# Nanobody design review: phosphocarrier protein HPr

The target is the phosphocarrier protein HPr from Pseudomonadota.

Target sequence: MVAWSSTVLERNVTVINRLGLHARASSKLVQLLSSYRAQAFLAARGREVNAKSIMGVMLLAAAQGSTLTLRIDGEDELAAMDAAVALFERYFDEGG

Starting nanobody, numbered sequentially along the chain: EVQLVESGGGLVQAGGSLRLSCVASGITISGDELAWYRQPPGNERDWVATIAKGMTFYADSVKGRFTVSRDNAKNTLYLQMNSLEPEDTATYYCWDQLHQIWGQGTLVTVSS

Modelled complex:
């Protein structure tokens, strides 16, 4: 469980790419978030995983159309959130 | 002092095999989520295989041809690569999720 903080950023993101959070998409998200110092977590269906763990992200098995909660907490949280949301919005550089 | 060092890369003909090693120093990697990634020339680094909690996972493009394993006594992660194809040409990196560290990479070139 992510420790609660009044400065934690939280956004709902939607998986819009056709194949969902499969291995390639998960790889892009994990590598992107791992380049930031902030802690990052993804949550769906009552499960929360470390967004810097490829195993964790793939275990969510989020399909196209899924809405996930992305929580980011740390000194560079704004930059990390902006980058992650942009990645979701550009279909993980895949077709929609 | 904490580092991962990959080795075993080189030039190999298509259909051949290579075994990559990633030796950890300054830490014990037993129990960690460990992964292999690769970066083809001019492309993004992409996930290849992961070993965690006694389970292994593979990208579709390598499934059935590559095997990831760990030798805790030698503090070493391995990637056995069989039936190599020119598309497997890349710099291969090992990664430790817990410590958030990458190795320096080892180049694999597969000629047709």
């Amino acid at each position: 469980m992510v420790a609660w903080s009044s400065t934690v950023l939280e956004r709902n993101v939607t998986v819009i790419n056709r194949l969902g959070l499969h291995a390639r998409a998960s790889s892009k998200l994990v590598q992107l978030l791992s380049s930031y110092r902030a802690q990052a977590f993804l949550a769906a269906r009552g499960r929360e995983v470390n967004a810097k763990s490829i195993m964790g992200v793939m275990l969510l098995a989020a399909a196209q159309g899924s809405t996930l909660t992305l929580r980011i907490d740390g000194e560079d949280e704004l930059a990390a959130m902006d980058a992650a949301v942009a990645l979701f919005e550009r279909y993980f550089d895949e077709g929609g | 002092e904490v580092q991962l060092v990959e080795s075993g890369g080189g030039l190999v003909q298509a259909g051949g095999s290579l075994r990559l090693s990633c030796v950890a120093s300054g830490i014990t990697i037993s129990g960690d989520e460990l992964a292999w990634y690769r970066q083809p020339p001019g492309n993004e680094r992409d996930w290849v295989a992961t070993i965690a909690k006694g389970m292994t996972f593979y990208a579709d493009s390598v499934k059935g041809r590559f095997t990831v394993s760990r030798d805790n006594a030698k503090n070493t992660l391995y990637l056995q690569m069989n039936s190599l194809e020119p598309e497997d040409t890349a710099t291969y990196y090992c990664w430790d999720q817990l410590h958030q560290i990458w190795g320096q990479g080892t180049l694999v070139t597969v000629s047709s």

Nothing here was measured, and every structure and binding effect described is a computed prediction.

Mutant 1. The binder with T50W, F57Y and Q100S is predicted to outbind the starting design. In CDR2, Thr50 touches only the target's Ile54, whereas the broad ring of Trp50 also covers Ser27 and Val30. Nearby, Phe57 lies against the target's Met55, and its replacement Tyr57 rests on Ile54 and Met58. In CDR3, the glancing contact of Gln100 with the target's Ser34 and Lys52 gives way to a hydrogen bond from Ser100 to the Ser34 backbone. The pose also shifts: the binder's Trp47 trades Ile54 and Met58 for Arg24, its Trp95 picks up Gln31 and Ser34, and its Gln97 leaves Ser53. Better burial of the target's hydrophobic side chains is a plausible source of the gain, but no single change can take the credit. This mutant becomes the current lead, with all three changes carried forward.

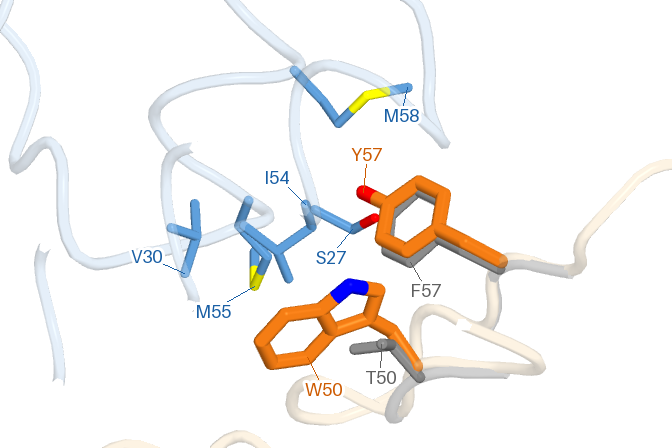
T50W and F57Y beside target Ser27, Val30, Ile54, Met55 and Met58, with the old binder laid onto the new pose, old side chains in gray, new ones in orange and target residues in blue. Only one of the repeated predictions is pictured each time, with dashes for its possible hydrogen bonds; the discussion ignores those that don't recur across predictions.

Mutant 2. Grafting E33L onto the current lead is predicted to loosen its grip on the target severely. Glu33, in CDR1, sits against the target's Ser53 and Ile54, hydrogen bonding to the serine and to the backbone of the isoleucine. With leucine there, no reliable binding pose emerges. Ile54 lies at the start of a helix, where exposed backbone amides tend to welcome an acidic neighbor, so a purely hydrocarbon side chain is probably a poor partner. Glu33 stays.

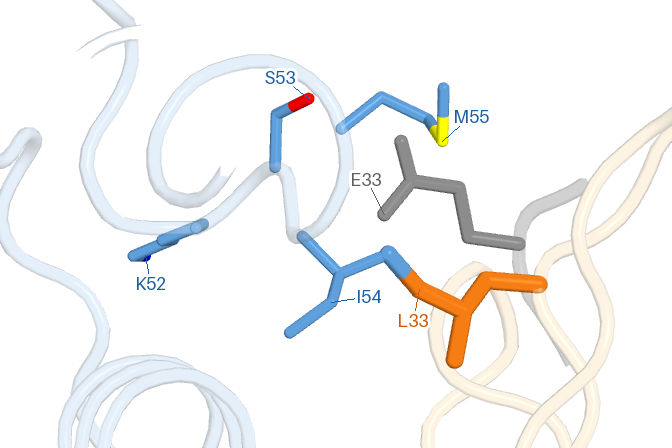
E33L near target Lys52, Ser53, Ile54 and Met55.

Mutant 3. The modelled complex between the target and the W50R mutant is far less tight than that of the current lead. The tryptophan's contacts with target Ser27, Val30 and Ile54 have no clear successors, because the mutant cannot be placed with confidence. Arginine is long enough to reach this patch, but it likely pays heavily for bringing a charge against valine and isoleucine. The change is dropped.

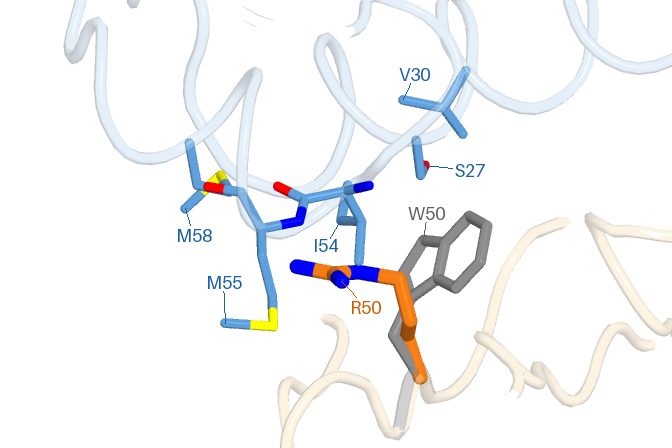
W50R, laid onto the earlier design's pose, with target Ser27, Val30, Ile54, Met55 and Met58.

Mutant 4. Bottom line on A59F: poorer predicted binding. Ala59, in the binder's CDR2, only grazes the target's Arg24, while Phe59 lies against it. An aromatic ring beside an arginine is often a favorable pairing, so the contacts do not explain the loss. Added contact does not guarantee a better design, and the lead keeps its alanine.

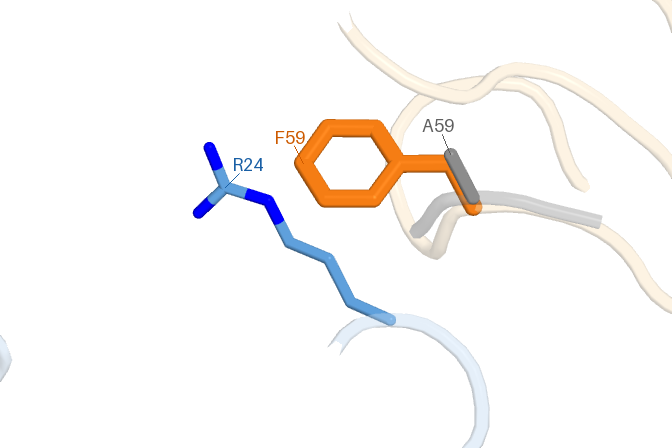
A59F beside target Arg24.

Mutant 5. The binder with W50Q is predicted to underperform the current lead by a wide margin. It has no dependable pose, and so nothing that visibly replaces Trp50 over the target's Ser27, Val30 and Ile54. Glutamine is neutral, which suggests that the arginine's charge is not the whole problem at this position. A flexible polar chain seems unable to stand in for a large, flat, mostly nonpolar ring, and Trp50 remains.

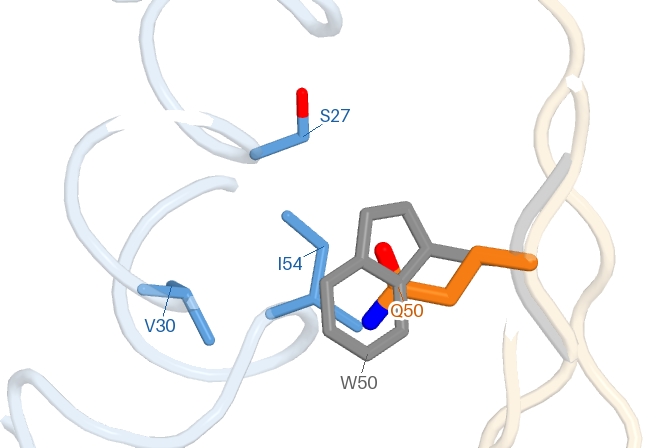
W50Q, laid onto the earlier design's pose, with target Ser27, Val30 and Ile54.

Mutant 6. Introducing S100E into the current lead greatly weakens its predicted hold on the target. Ser100, in CDR3, hydrogen bonds to the backbone of the target's Ser34, near the end of a helix. The glutamate mutant does not settle into a trustworthy pose. A short hydroxyl side chain can donate a hydrogen bond to a backbone carbonyl, while a carboxylate cannot, and the extra length and charge may also fit badly. The lead is unchanged.

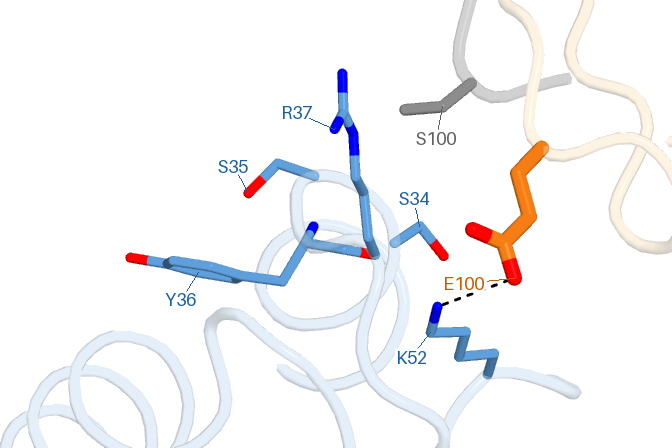
S100E near target Ser34, Ser35, Tyr36, Arg37 and Lys52.

Mutant 7. With W50T, Y57F and H99Y together, the complex is expected to be much less tight than with the current lead. The first two changes restore the starting residues in CDR2, removing the tryptophan that covers target Ser27, Val30 and Ile54 and the hydroxyl of the tyrosine that meets Ile54 and Met58. The third replaces His99, a CDR3 residue with no stable contact to the target. The resulting pose is uncertain. Losing Trp50 is a reasonable suspect, but the starting design does dock with Thr50 and Phe57, so Tyr99 or the combination may contribute. None of the three is kept.

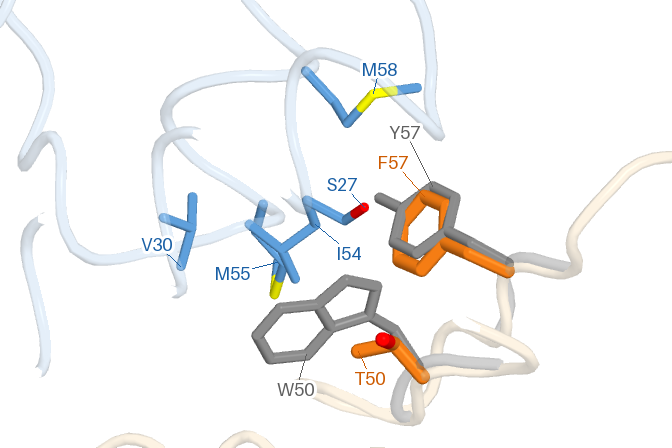
W50T and Y57F, laid onto the earlier design's pose, with target Ser27, Val30, Ile54, Met55 and Met58.

Mutant 8. The verdict on W50V, K53A and A59S: much poorer predicted binding. All three changes fall in CDR2. Valine offers far less surface than tryptophan to the target's Ser27, Val30 and Ile54, alanine removes the lysine chain that leans on the target's Met55, and serine adds a hydroxyl at the fringe near Arg24. No convincing complex forms. The combined loss of nonpolar surface may be responsible, though the effects cannot be separated, and the set is discarded.

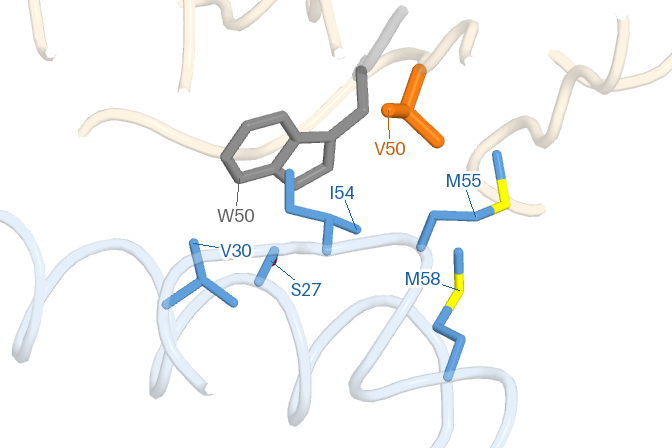
W50V with target Ser27, Val30, Ile54, Met55 and Met58.

Mutant 9. The binder with E33V is predicted to fall far short of the current lead. Valine cannot reproduce the glutamate's hydrogen bonds to target Ser53 and the Ile54 backbone, and the mutant's placement is unreliable. Two aliphatic residues of different size and shape now fare alike here, which points to a need for polar character despite the neighboring isoleucine on the target. Glu33 is retained.

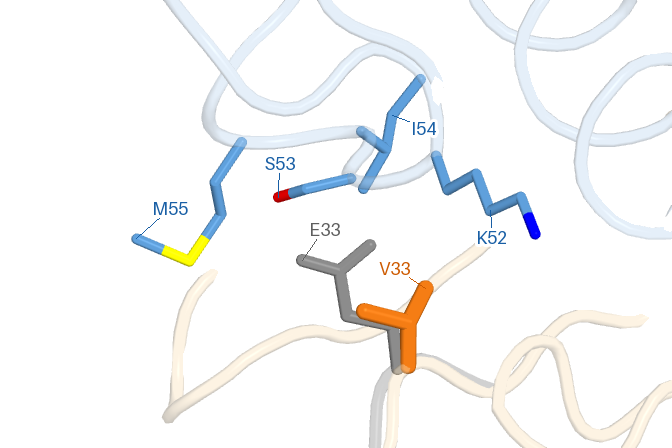
E33V, laid onto the earlier design's pose, with target Lys52, Ser53, Ile54 and Met55.

Mutant 10. Grafting W50I, Y57E and A59V onto the current lead sharply loosens its modelled grip. The binder gives up both CDR2 rings, the one over target Ser27, Val30 and Ile54 and the one over Ile54 and Met58, and gains a branched side chain near Arg24. No well-defined pose results. Less cover and a new charge probably suit this hydrophobic surface poorly, but the mutant does not show which change costs most. All three are set aside.

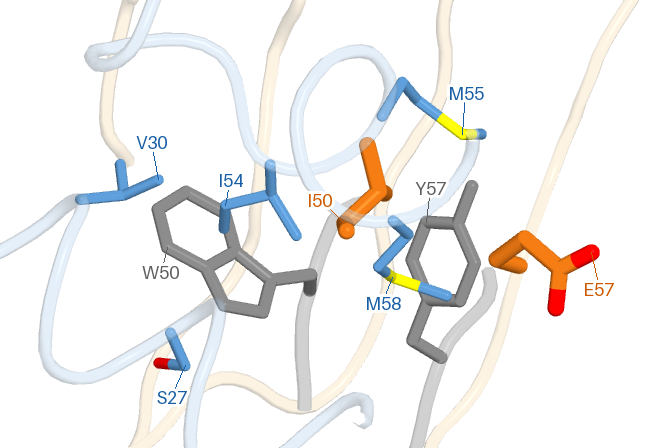
W50I and Y57E with target Ser27, Val30, Ile54, Met55 and Met58.

Mutant 11. The complex between the target and the W50L mutant is predicted to be less tight than that of the current lead. Leu50 keeps contact with the target's Ile54 but no longer reaches Ser27 or Val30. CDR3 adjusts as well: Trp95 moves from the target's Gln31 and Ser34 to Ile54, and Gln97 loses its hydrogen bond to Ser34 and touches Ser53. The penalty is milder than with arginine or glutamine, suggesting that hydrophobic character preserves part of the interaction. The full width of the tryptophan appears necessary to span the two target helices, and Trp50 stays.

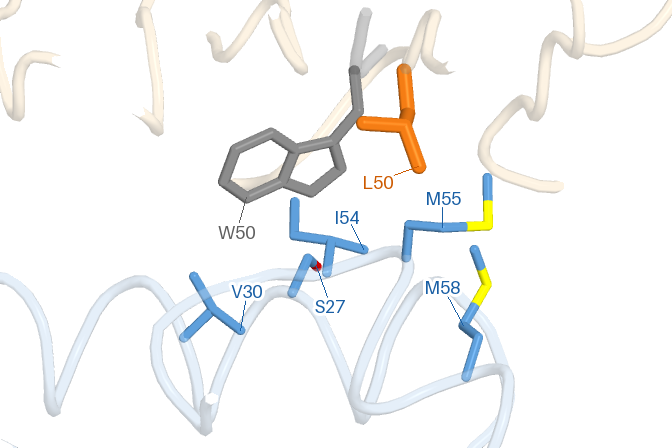
W50L with target Ser27, Val30, Ile54, Met55 and Met58.

Mutant 12. Bottom line on E33Y, A52L and S100T: a steep drop in predicted binding. Tyrosine replaces the binder's acid beside target Ser53 and Ile54, leucine enlarges the CDR2 alanine that touches target Met55, and threonine adds a methyl group to the serine bonded to the Ser34 backbone. The mutant finds no credible pose. Every change adds bulk, so crowding is possible, and losing the carboxylate fits the earlier results at position 33. Neither explanation is isolated, and the lead stands.

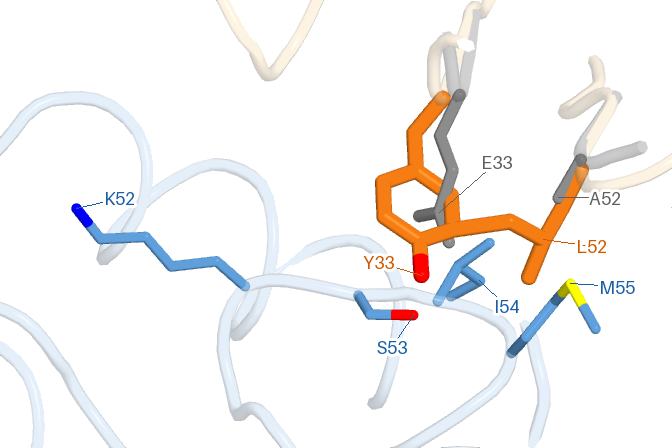
E33Y and A52L, laid onto the earlier design's pose, with target Lys52, Ser53, Ile54 and Met55.

Mutant 13. The binder with W50V, A59E and Q97A is expected to underperform the current lead badly. Gln97, in CDR3, hydrogen bonds to the target's Ser34 and to the backbone of Lys52, and it also rests against that lysine. Alanine can make neither bond, and valine again shrinks the cover over Ser27, Val30 and Ile54. Glu59 could in principle pair with the target's Arg24, but there is no secure pose in which to see that. The individual effects remain unresolved, and nothing is carried forward.

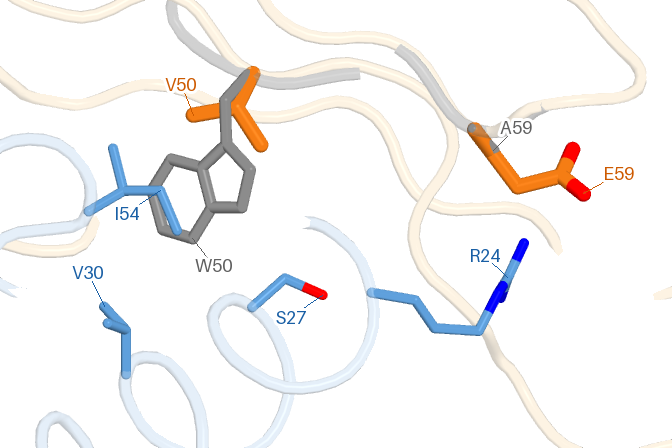
W50V and A59E, laid onto the earlier design's pose, with target Arg24, Ser27, Val30 and Ile54.

Mutant 14. Grafting E33D onto the current lead improves its predicted grip on the target. The shorter Asp33 only brushes the target's Ser53 and Ile54, without the glutamate's hydrogen bonds, and the binder's Ala52 loses contact with target Met55. The contacts therefore do not account for the gain, and those hydrogen bonds appear dispensable. Set against leucine and valine, the result suggests that the negative charge is what matters, perhaps because the target's Lys52 and the start of the helix are nearby. Aspartate may supply that charge with less crowding. This mutant becomes the current lead.

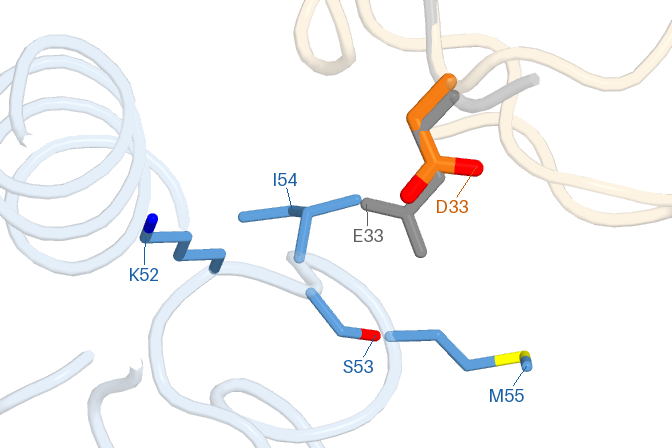
E33D near target Lys52, Ser53, Ile54 and Met55.

Mutant 15. The target is predicted to bind the Y57R mutant far less tightly than the current lead, which now carries Asp33. The binder's Tyr57 lies over target Ile54 and Met58, and with arginine in its place the docking becomes uncertain. As at position 50, trading a ring for a flexible, charged chain probably leaves a hydrophobic surface poorly matched. Tyr57 is kept.

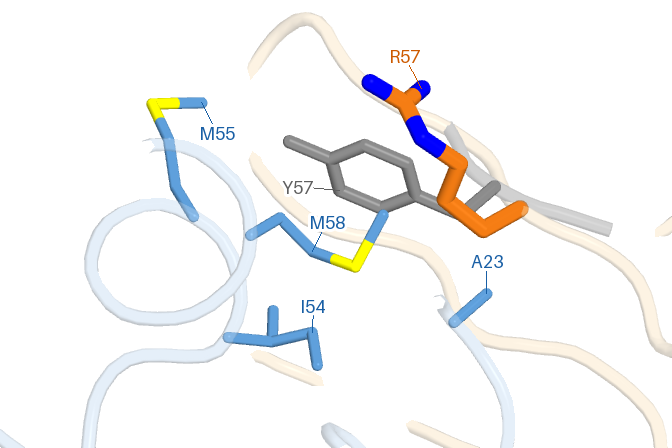
Y57R with target Ala23, Ile54, Met55 and Met58.

Mutant 16. The verdict on Y57E: poorer predicted binding. Glu57 still touches the target's Met58 and reaches Ala23, but it gives up Ile54, which the binder's own Met55 now contacts. Both charged replacements trail tyrosine, consistent with a preference for an uncharged ring. Glutamate costs less than arginine, possibly because this side of the target carries the positive Arg24, though no salt bridge from Glu57 is seen. The change is not adopted.

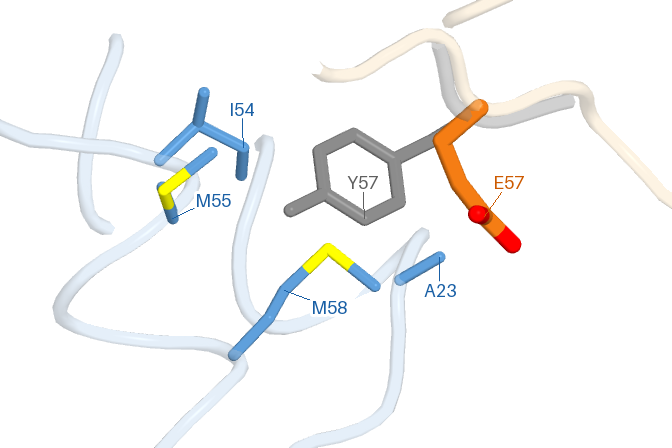
Y57E with target Ala23, Ile54, Met55 and Met58.

Mutant 17. The binder with S100R is predicted to underperform the current lead by a large margin. In this lead, Ser100 makes only light contact with the target's Ser34 and Ser35. Arg100 presses against Ser34 but brings its positive charge close to the target's Arg37, so repulsion is a likely cost. Since glutamate also does badly here, simply reversing the charge is unlikely to help, and a small neutral residue seems the better fit. Ser100 stays.

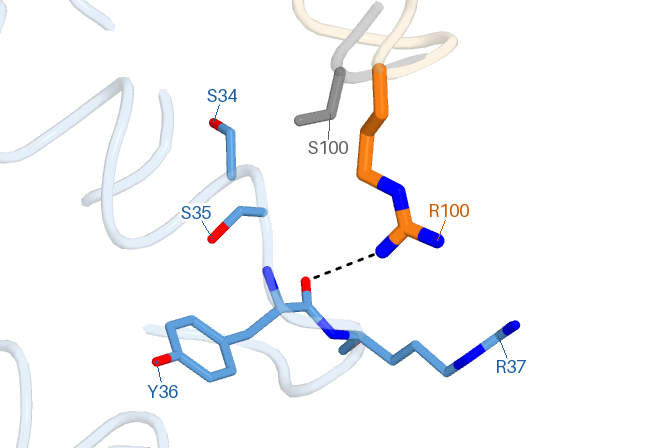
S100R near target Ser34, Ser35, Tyr36 and Arg37.

The best design overall is mutant 14, which carries E33D, T50W, F57Y and Q100S. It is predicted to bind far better than the starting nanobody, with moderate confidence in the modelled interface.

Final sequence: EVQLVESGGGLVQAGGSLRLSCVASGITISGDDLAWYRQPPGNERDWVAWIAKGMTYYADSVKGRFTVSRDNAKNTLYLQMNSLEPEDTATYYCWDQLHSIWGQGTLVTVSS

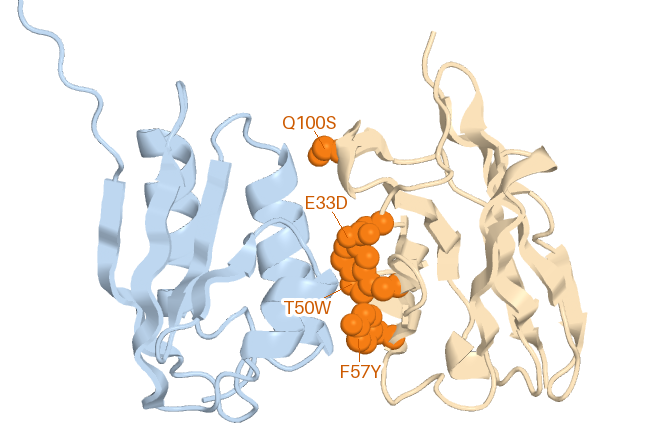
The whole final complex, with the target in pale blue, the binder in pale orange and the side chains that differ from the start as orange spheres.

The predictions favor a binder that covers this target's hydrophobic helical surface with aromatic side chains. The clearest preference is for tryptophan at binder position 50, spanning target Ser27, Val30 and Ile54 and hydrogen bonding to Ser27 in the final model. Tyrosine at 57 extends that cover across Ile54 and Met58. At the edges, the predictions favor an acid at 33, preferably aspartate, near the target's Ser53 and Ile54, and a small neutral serine at 100 near Ser34.

Other binder residues complete the modelled interface, although none is tested by a single change. Asp46 forms a salt bridge with target Arg24, Trp47 lies over Ala23, Arg24 and Ser27, and Lys53 leans on Met55. Tyr37, Trp95 and Trp102 gather around the target's Gln31, while Gln97 hydrogen bonds to Ser34 and the Lys52 backbone. These are sensible to preserve until tested. The predictions argue against smaller or more polar replacements for Trp50, a charge of either sign at 57, aliphatic residues at 33, a bulky ring at 59, and long charged side chains at 100.